# Side-chain choices for a nanobody against a type 11 methyltransferase

The target is methyltransferase type 11 from Bacteroidota, possibly a single domain of it.

Target sequence: MKTVEIFKTDVRDEKNACKIIKFLLAKYNNVYKINFDLEDEDNILRVEANRTEIKIRDIIQTVVGLGYRCERIK

Starting nanobody, numbered sequentially along the chain: QVQLQESGGGLVQPGGSLRLSCAASGTIVSENVMGWYRQAPGKERELVASIFPEGLTNYAESVEGRFTISRDNVKNTLYLQMNSLKPEDTAMYYCRDGLTDSWGQGTQVTVSS

Backbone model:
Amino acid sequence: MKTVEIFKTDVRDEKNACKIIKFLLAKYNNVYKINFDLEDEDNILRVEANRTEIKIRDIIQTVVGLGYRCERIK
Amino acid sequence: QVQLQESGGGLVQPGGSLRLSCAASGTIVSENVMGWYRQAPGKERELVASIFPEGLTNYAESVEGRFTISRDNVKNTLYLQMNSLKPEDTAMYYCRDGLTDSWGQGTQVTVSS
């Protein structure tokens, strides 16, 4: 079963987005598909999983711990 | 109601050391991402260091190798060991619980001869 979670962030450039993606992929053993849509005014972080749970709290804490804002969009 | 109380700030000479403490209540420091931030006059508040629930740490480039974030889970307290202090480290230092977006009142660190 494929699931998707969307987060509003204040990540503004591709370099920092790439660092966050690499950090998240390493932390979760590459089980998620992760990308940013920086053209969106909300600097969207998209996380997709297939047949595994998306650990929403952990993702938010990780992005915040790297120095950014992160809020789930329901 | 999360309460965070910083202490340990003060006046110190360049090259000196300070250890900041943040006593927490209403949250468990080992369960949420915890961080130290600082704000100098006329500047934006910036992340200095963070520690994740699993113990992984993250540092601002300007302090890496000089500052160490840690915690004592028995005392529910967050620490920042600051070594080799520079005048540019002068700021109000704040403890933050990143999940609840809770902040302490801040403790002043002043590095001057």
């Amino acid at each position: 079963m494929k699931t998707v979670e969307i987060f509003k962030t204040d990540v503004r450039d591709e370099k920092n987005a790439c660092k966050i993606i690499k950090f998240l992929l390493a932390k979760y053993n590459n089980v998620y598909k992760i990308n940013f849509d920086l053209e969106d005014e909300d600097n969207i972080l998209r996380v997709e999983a297939n047949r595994t749970e998306i650990k929403i709290r952990d993702i938010i804490q990780t992005v915040v711990g790297l120095g950014y804002r992160c809020e789930r969009i329901k | 109601q999360v309460q965070l109380q910083e202490s340990g700030g003060g006046l110190v000479q360049p090259g000196g050391s300070l250890r900041l403490s943040c006593a927490a209540s209403g949250t468990i420091v080992s369960e949420n991402v915890m961080g130290w931030y600082r704000q100098a006059p006329g500047k934006e508040r910036e992340l200095v260091a963070s520690i994740f629930p699993e113990g992984l740490t993250n540092y601002a480039e300007s302090v890496e190798g000089r500052f160490t974030i840690s915690r004592d889970n028995v005392k529910n307290t967050l620490y920042l060991q600051m070594n080799s202090l520079k005048p540019e480290d002068t700021a109000m230092y704040y403890c933050r619980d990143g999940l609840t977006d809770s902040w302490g009142q801040g403790t002043q660190v002043t590095v001057s001869s």

All structures and binding effects described here are computed predictions, not laboratory observations.

## CDR2 and CDR1 around target Gln61

The first candidate, F52L, is predicted to bind far better and becomes the working design. In CDR2, Phe52 lies against target Phe23, Thr62 and Gly65, whereas Leu52 meets target Gln61 and Thr62. Binder Val33 also gains contact with target Val64, and binder Pro53 with target Gln61. The smaller side chain may let both loops settle closer to the helix.

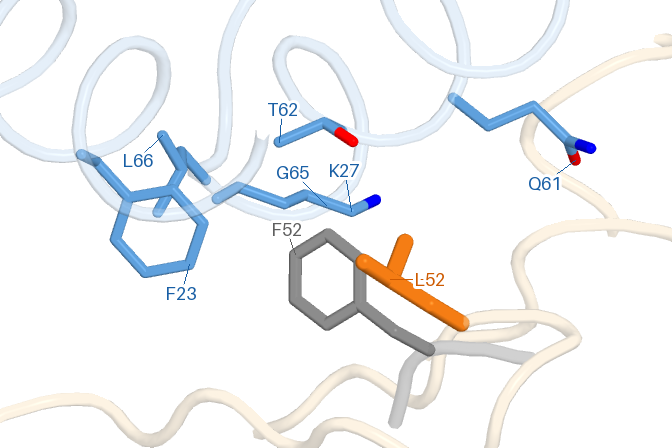
F52L near target Phe23, Gln61, Thr62 and Gly65, with the old side chain in gray, the new one in orange and target residues in blue. Each close-up shows one of several predicted models, with close polar atoms joined by dashes; the discussion ignores those that don't recur across predictions.

With N32R and P53L, predicted affinity is far lower. In the working design, CDR1 Asn32 hydrogen-bonds to target Arg57, and binder Pro53 rests on target Gln61. The candidate has no reliable bound structure, so any explanation is tentative: the new arginine could repel target Arg57, and losing proline could loosen CDR2.

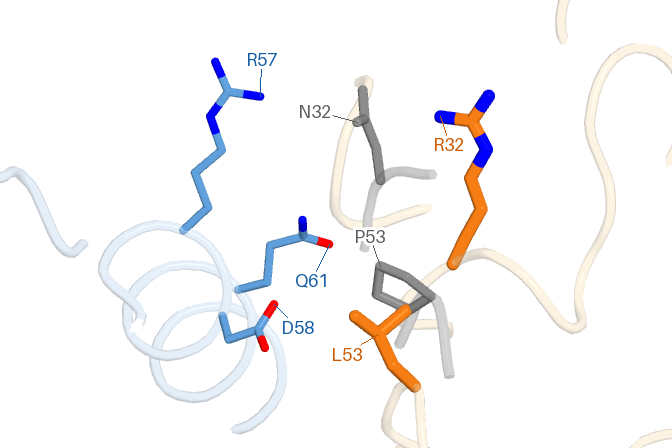
N32R and P53L beside target Arg57, Asp58 and Gln61.

## CDR3 beside target Ile60

Combining L56F with L99M is expected to help, and both replacements are carried forward. Position 56 in CDR2 touches target Phe23 with either side chain. In CDR3, Met99 keeps the leucine's contacts with target Arg57 and Gln61 and also reaches target Ile60, plausibly because it is longer and more flexible.

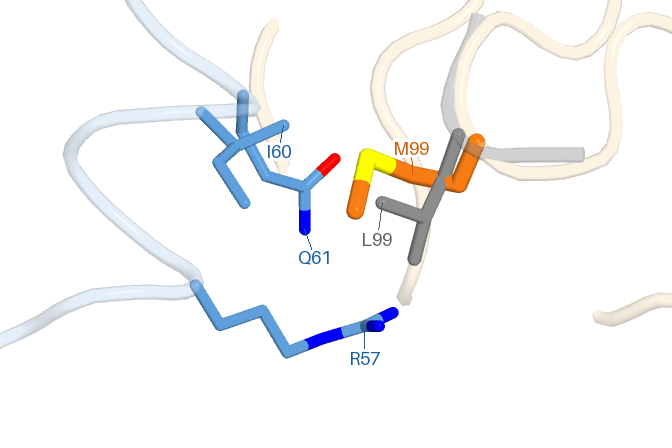
L99M alongside target Arg57, Ile60 and Gln61.

The reversal M99L is predicted to be deleterious, so Met99 stays. Leucine still meets target Arg57 and Gln61 but falls short of Ile60. Because nothing else is replaced, this comparison shows that the methionine makes its own contribution, probably through that added hydrophobic contact.

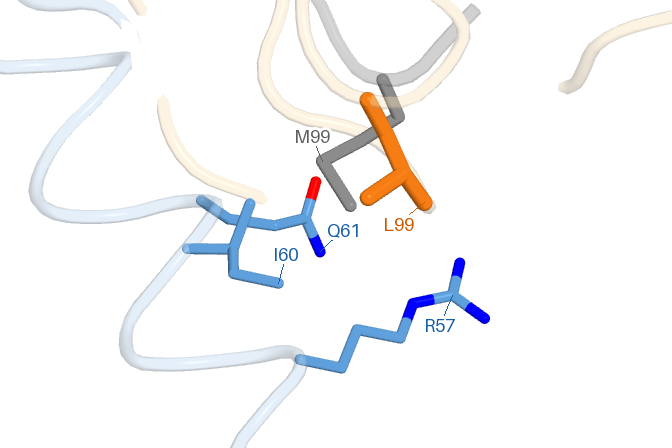
M99L with target Arg57, Ile60 and Gln61.

## CDR1 and CDR2 along the target helix

The candidate with V33I and F56L is predicted to bind far worse. Binder Val33 normally hydrogen-bonds through its backbone to target Gln61 and fits against target Gln61 and Val64, while binder Phe56 touches target Phe23. The candidate cannot be placed with confidence. Isoleucine's extra carbon may crowd the helix, though its effect is not isolated.

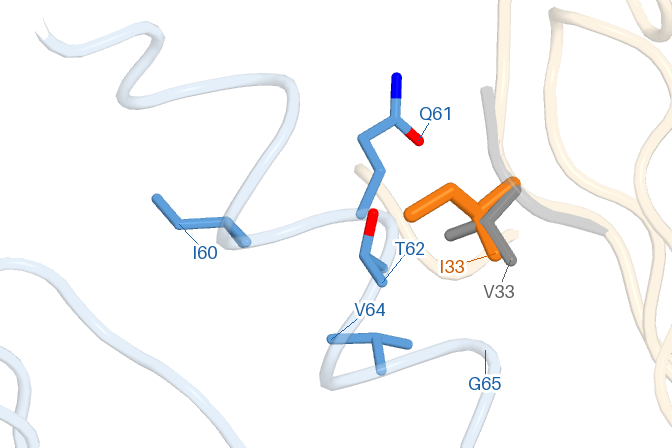
V33I, overlaid on the working design's pose, near target Gln61, Val64 and Gly65.

Pairing N32Y with V33I is expected to hurt greatly. Again no dependable binding arrangement emerges. Tyrosine puts a bulky ring where binder Asn32 hydrogen-bonds to target Arg57. Ile33 is common to this candidate and the previous one, which casts suspicion on it without clearing either partner replacement.

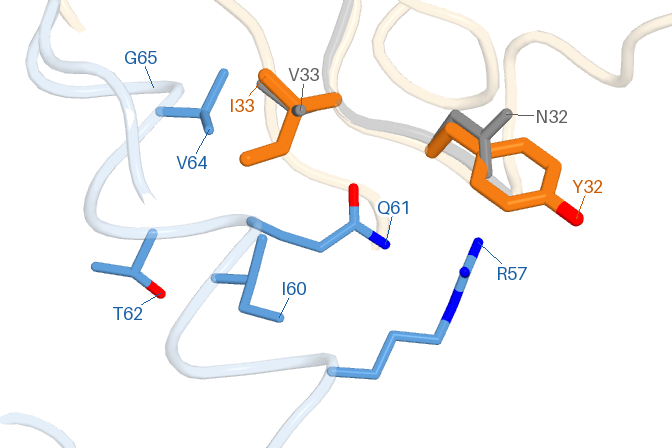
N32Y and V33I, superimposed on the working design's pose, near target Arg57, Gln61 and Val64.

For L52H with P53N, predicted affinity is much lower. Binder His52 forms hydrogen bonds to target Lys27 and Thr62, and both new residues still touch target Gln61. However, binder Phe56 loses target Phe23, and binder Glu54 comes near the similarly charged target Asp58. The new bonds may not repay the lost packing and the cost of removing polar groups from water.

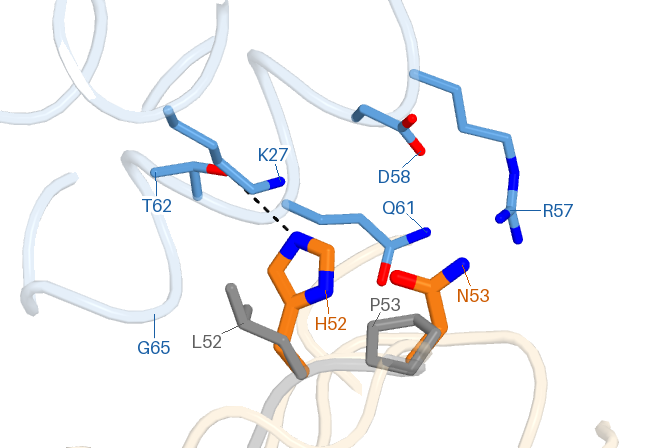
L52H and P53N among target Lys27, Asp58, Gln61 and Thr62.

## Around target Val64 and Arg57

G98Q is predicted to be strongly deleterious. In CDR3, Gly98 only grazes target Val64. Glutamine adds a hydrogen bond to that residue's backbone, but the neighboring binder Met99 loses contact with target Arg57. A likely reading is that the loop needs glycine's small size or backbone freedom to sit as it does.

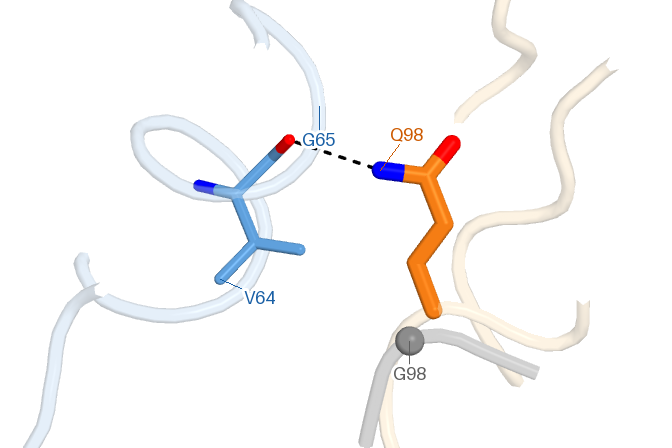
G98Q next to target Val64 and Gly65.

E54Q and G98M together give a candidate predicted to bind worse. Binder Met98 lies against target Val64 and Gly65, and binder Met99 also gains target Val64. Against that, Gln54 gives up the binder's salt bridge to target Lys27, and binder Glu31 and Asn32 lose their hydrogen bonds to the helix. The missing charge, a shift caused by bulk at position 98, or both could be responsible.

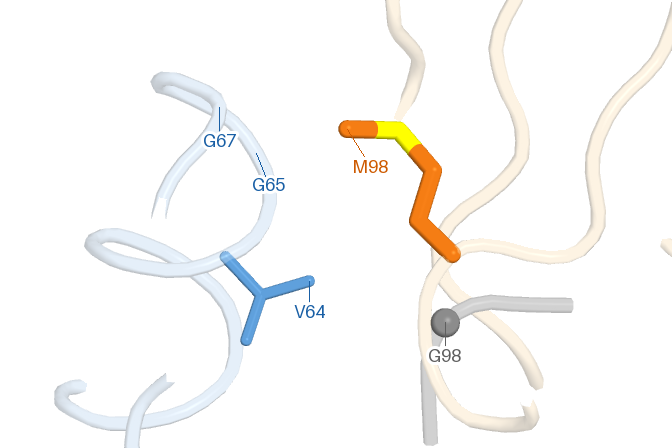
G98M near target Val64, Gly65 and Gly67.

Introducing E31W and R96E lowers predicted affinity sharply. In the working design, the backbone of CDR1 Glu31 bonds to target Arg57 and Gln61, and CDR3 Arg96 sits near target Arg69. Reversing the binder's charge there might seem attractive, yet no trustworthy complex results, and the contacts cannot say which replacement is at fault.

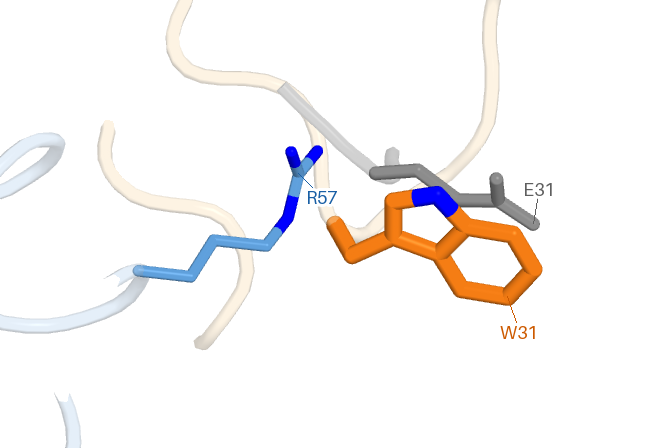
E31W, laid onto the working design's pose, beside target Arg57.

## From target Phe23 and Leu66 across to Arg57

F56L with N58F is predicted to be beneficial, and this candidate becomes the working design. Binder Leu56 still touches target Phe23. In CDR2, Asn58 had a hydrogen bond to the backbone of target Gly65, whereas Phe58 spreads across target Phe23, Gly65 and Leu66. Covering this hydrophobic patch plausibly outweighs both the lost bond and the approach of binder Glu54 to target Asp58, although neither replacement is tested alone.

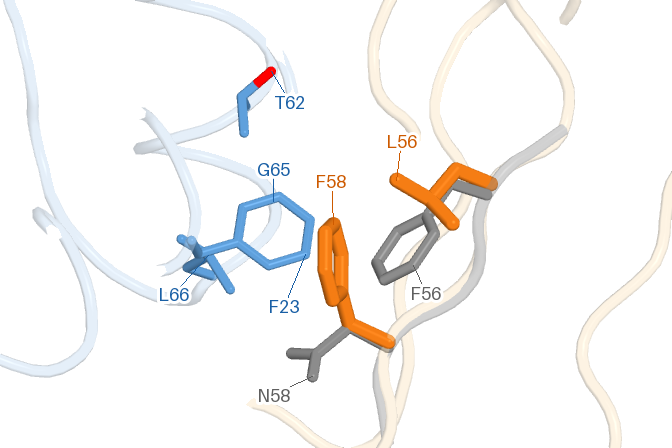
F56L and N58F with target Phe23, Thr62, Gly65 and Leu66.

The combination of F58N and M99D is expected to hurt. Binder Asn58 recovers its bond to target Gly65 but gives up the ring's packing. Binder Asp99 makes a salt bridge with target Arg57 and a hydrogen bond with target Gln61, yet no longer reaches Ile60, and binder Val33 loses its backbone bond to target Gln61. Polar gains appear to be a poor trade for nonpolar coverage here.

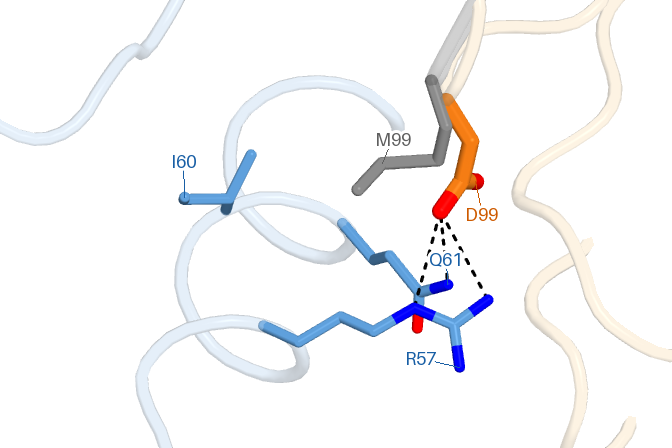
M99D beside target Arg57, Ile60 and Gln61.

E31D is predicted to be about neutral, and the working design keeps Glu31. Either residue hydrogen-bonds to target Arg57 and Gln61 through its backbone. That probably explains why shortening the side chain while keeping its charge matters so little.

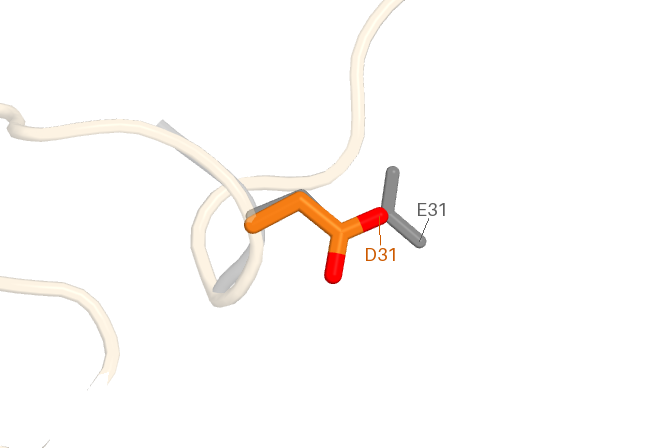
E31D, with no target residue close enough to be drawn.

## The CDR2 face and its CDR3 neighbors

With P53Q and F58S, the nanobody is predicted to bind far worse. Binder Gln53 hydrogen-bonds to target Asp58 and Gln61, and binder Glu54 is no longer close to target Asp58. Ser58, however, only brushes target Gly65 and Leu66 and misses Phe23. Losing the ring's coverage, proline's rigidity or both seems to outweigh the polar gains.

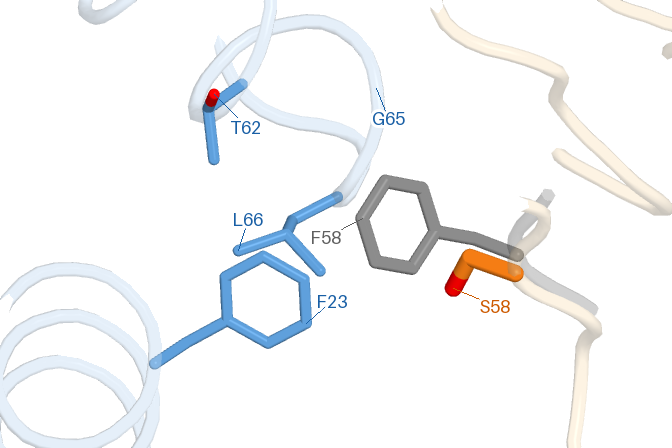
F58S near target Phe23, Gly65 and Leu66.

Predicted affinity for P53T with F58Y is far lower. Binder Thr53 exchanges packing on target Gln61 for a hydrogen bond, and binder Glu31 and Leu52 both lose their contacts with that glutamine. Tyr58 retains only target Leu66 from the patch. Its hydroxyl may be hard to accommodate, or the loop may shift without proline.

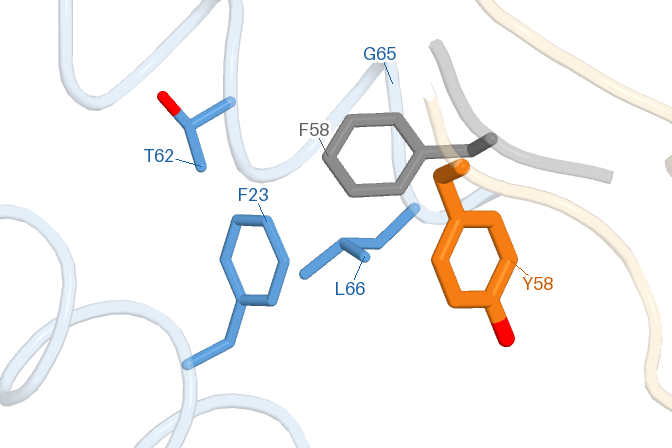
F58Y alongside target Phe23, Gly65 and Leu66.

S50D plus E54D is expected to hurt severely. In the working design, CDR2 Ser50 nestles against target Gly65 and bonds to its backbone, while binder Glu54 pairs with target Lys27. The candidate's placement is too uncertain to interpret. Asp50 could bury a charge in a tight space, and the shorter Asp54 might struggle to reach the lysine.

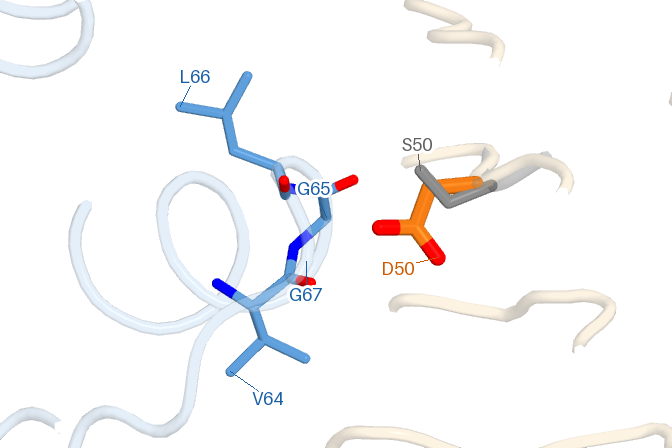
S50D, overlaid on the working design's pose, by target Val64, Gly65, Leu66 and Gly67.

A candidate carrying F58V and M99Y is predicted to bind worse. The smaller Val58 touches target Leu66 but not Phe23 or Gly65. Tyr99 meets the same target residues as methionine, yet binder Leu52 and Pro53 both come away from target Gln61. Reduced coverage of the patch is one likely cost, and tyrosine's bulk may be another.

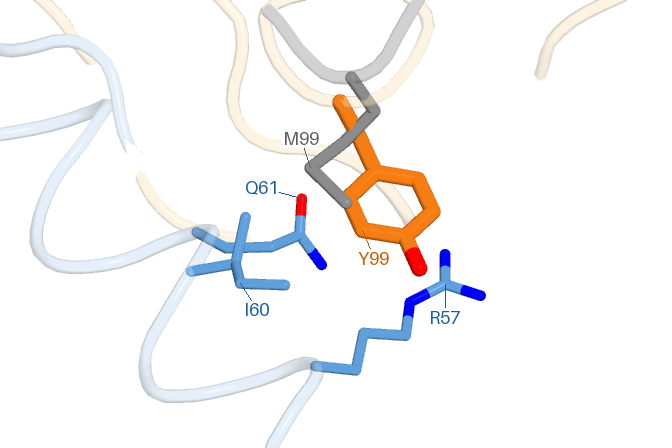
M99Y with target Arg57, Ile60 and Gln61.

F58E with R96V is predicted to be deleterious. Binder Glu58 still touches target Phe23 and Leu66, but loses Gly65 and brings a charge to a nonpolar surface, a probable penalty. Binder Arg96 only skims target Val64, and Val96 makes no lasting contact. A new contact between framework Leu47 and target Leu66 does not make up the difference.

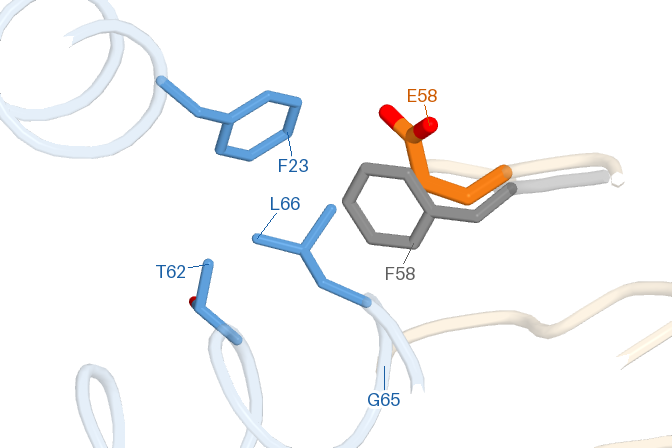
F58E near target Phe23, Gly65 and Leu66.

## The whole interface

The best design overall carries F52L, N58F and L99M, and its predicted affinity is far higher than that of the starting nanobody. Its interface is modelled with confidence.

Final sequence: QVQLQESGGGLVQPGGSLRLSCAASGTIVSENVMGWYRQAPGKERELVASILPEGLTFYAESVEGRFTISRDNVKNTLYLQMNSLKPEDTAMYYCRDGMTDSWGQGTQVTVSS

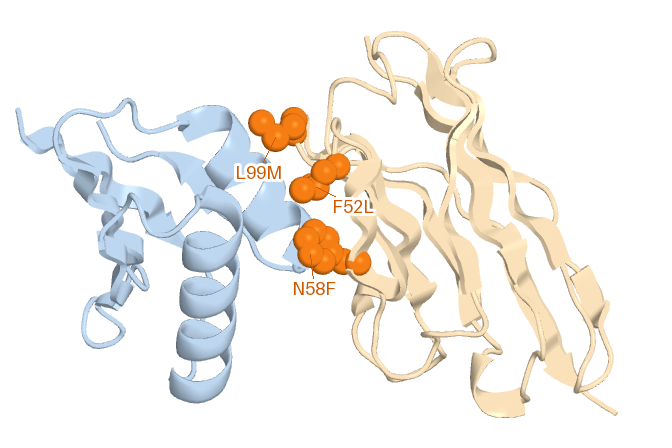
The final complex, with the target in pale blue, the binder in pale orange and side chains that differ from the start as orange spheres.

The predictions favor well-fitted hydrophobic side chains against this target's helices. These are leucine at binder position 52 against target Gln61 and Thr62, methionine at 99 reaching target Ile60, and phenylalanine at 58 over target Phe23, Gly65 and Leu66. Single replacements support the first two, while the case for Phe58 rests on paired changes. Binder Leu56 adds to the cover over target Phe23.

Around these, the predictions favor keeping the binder's compact Val33, Ser50 and Gly98, its rigid Pro53, the CDR1 hydrogen bonds to target Arg57 and Gln61, and the salt bridge from binder Glu54 to target Lys27. Binder position 31 accepts either acidic residue. Candidates are predicted to fare poorly when they add bulk at 32, 33 or 98, put a charge at 50, replace Pro53, or make 58 smaller or more polar, though most of those changes come in pairs. Above all, the predictions discourage gaining a hydrogen bond or salt bridge at the expense of existing packing.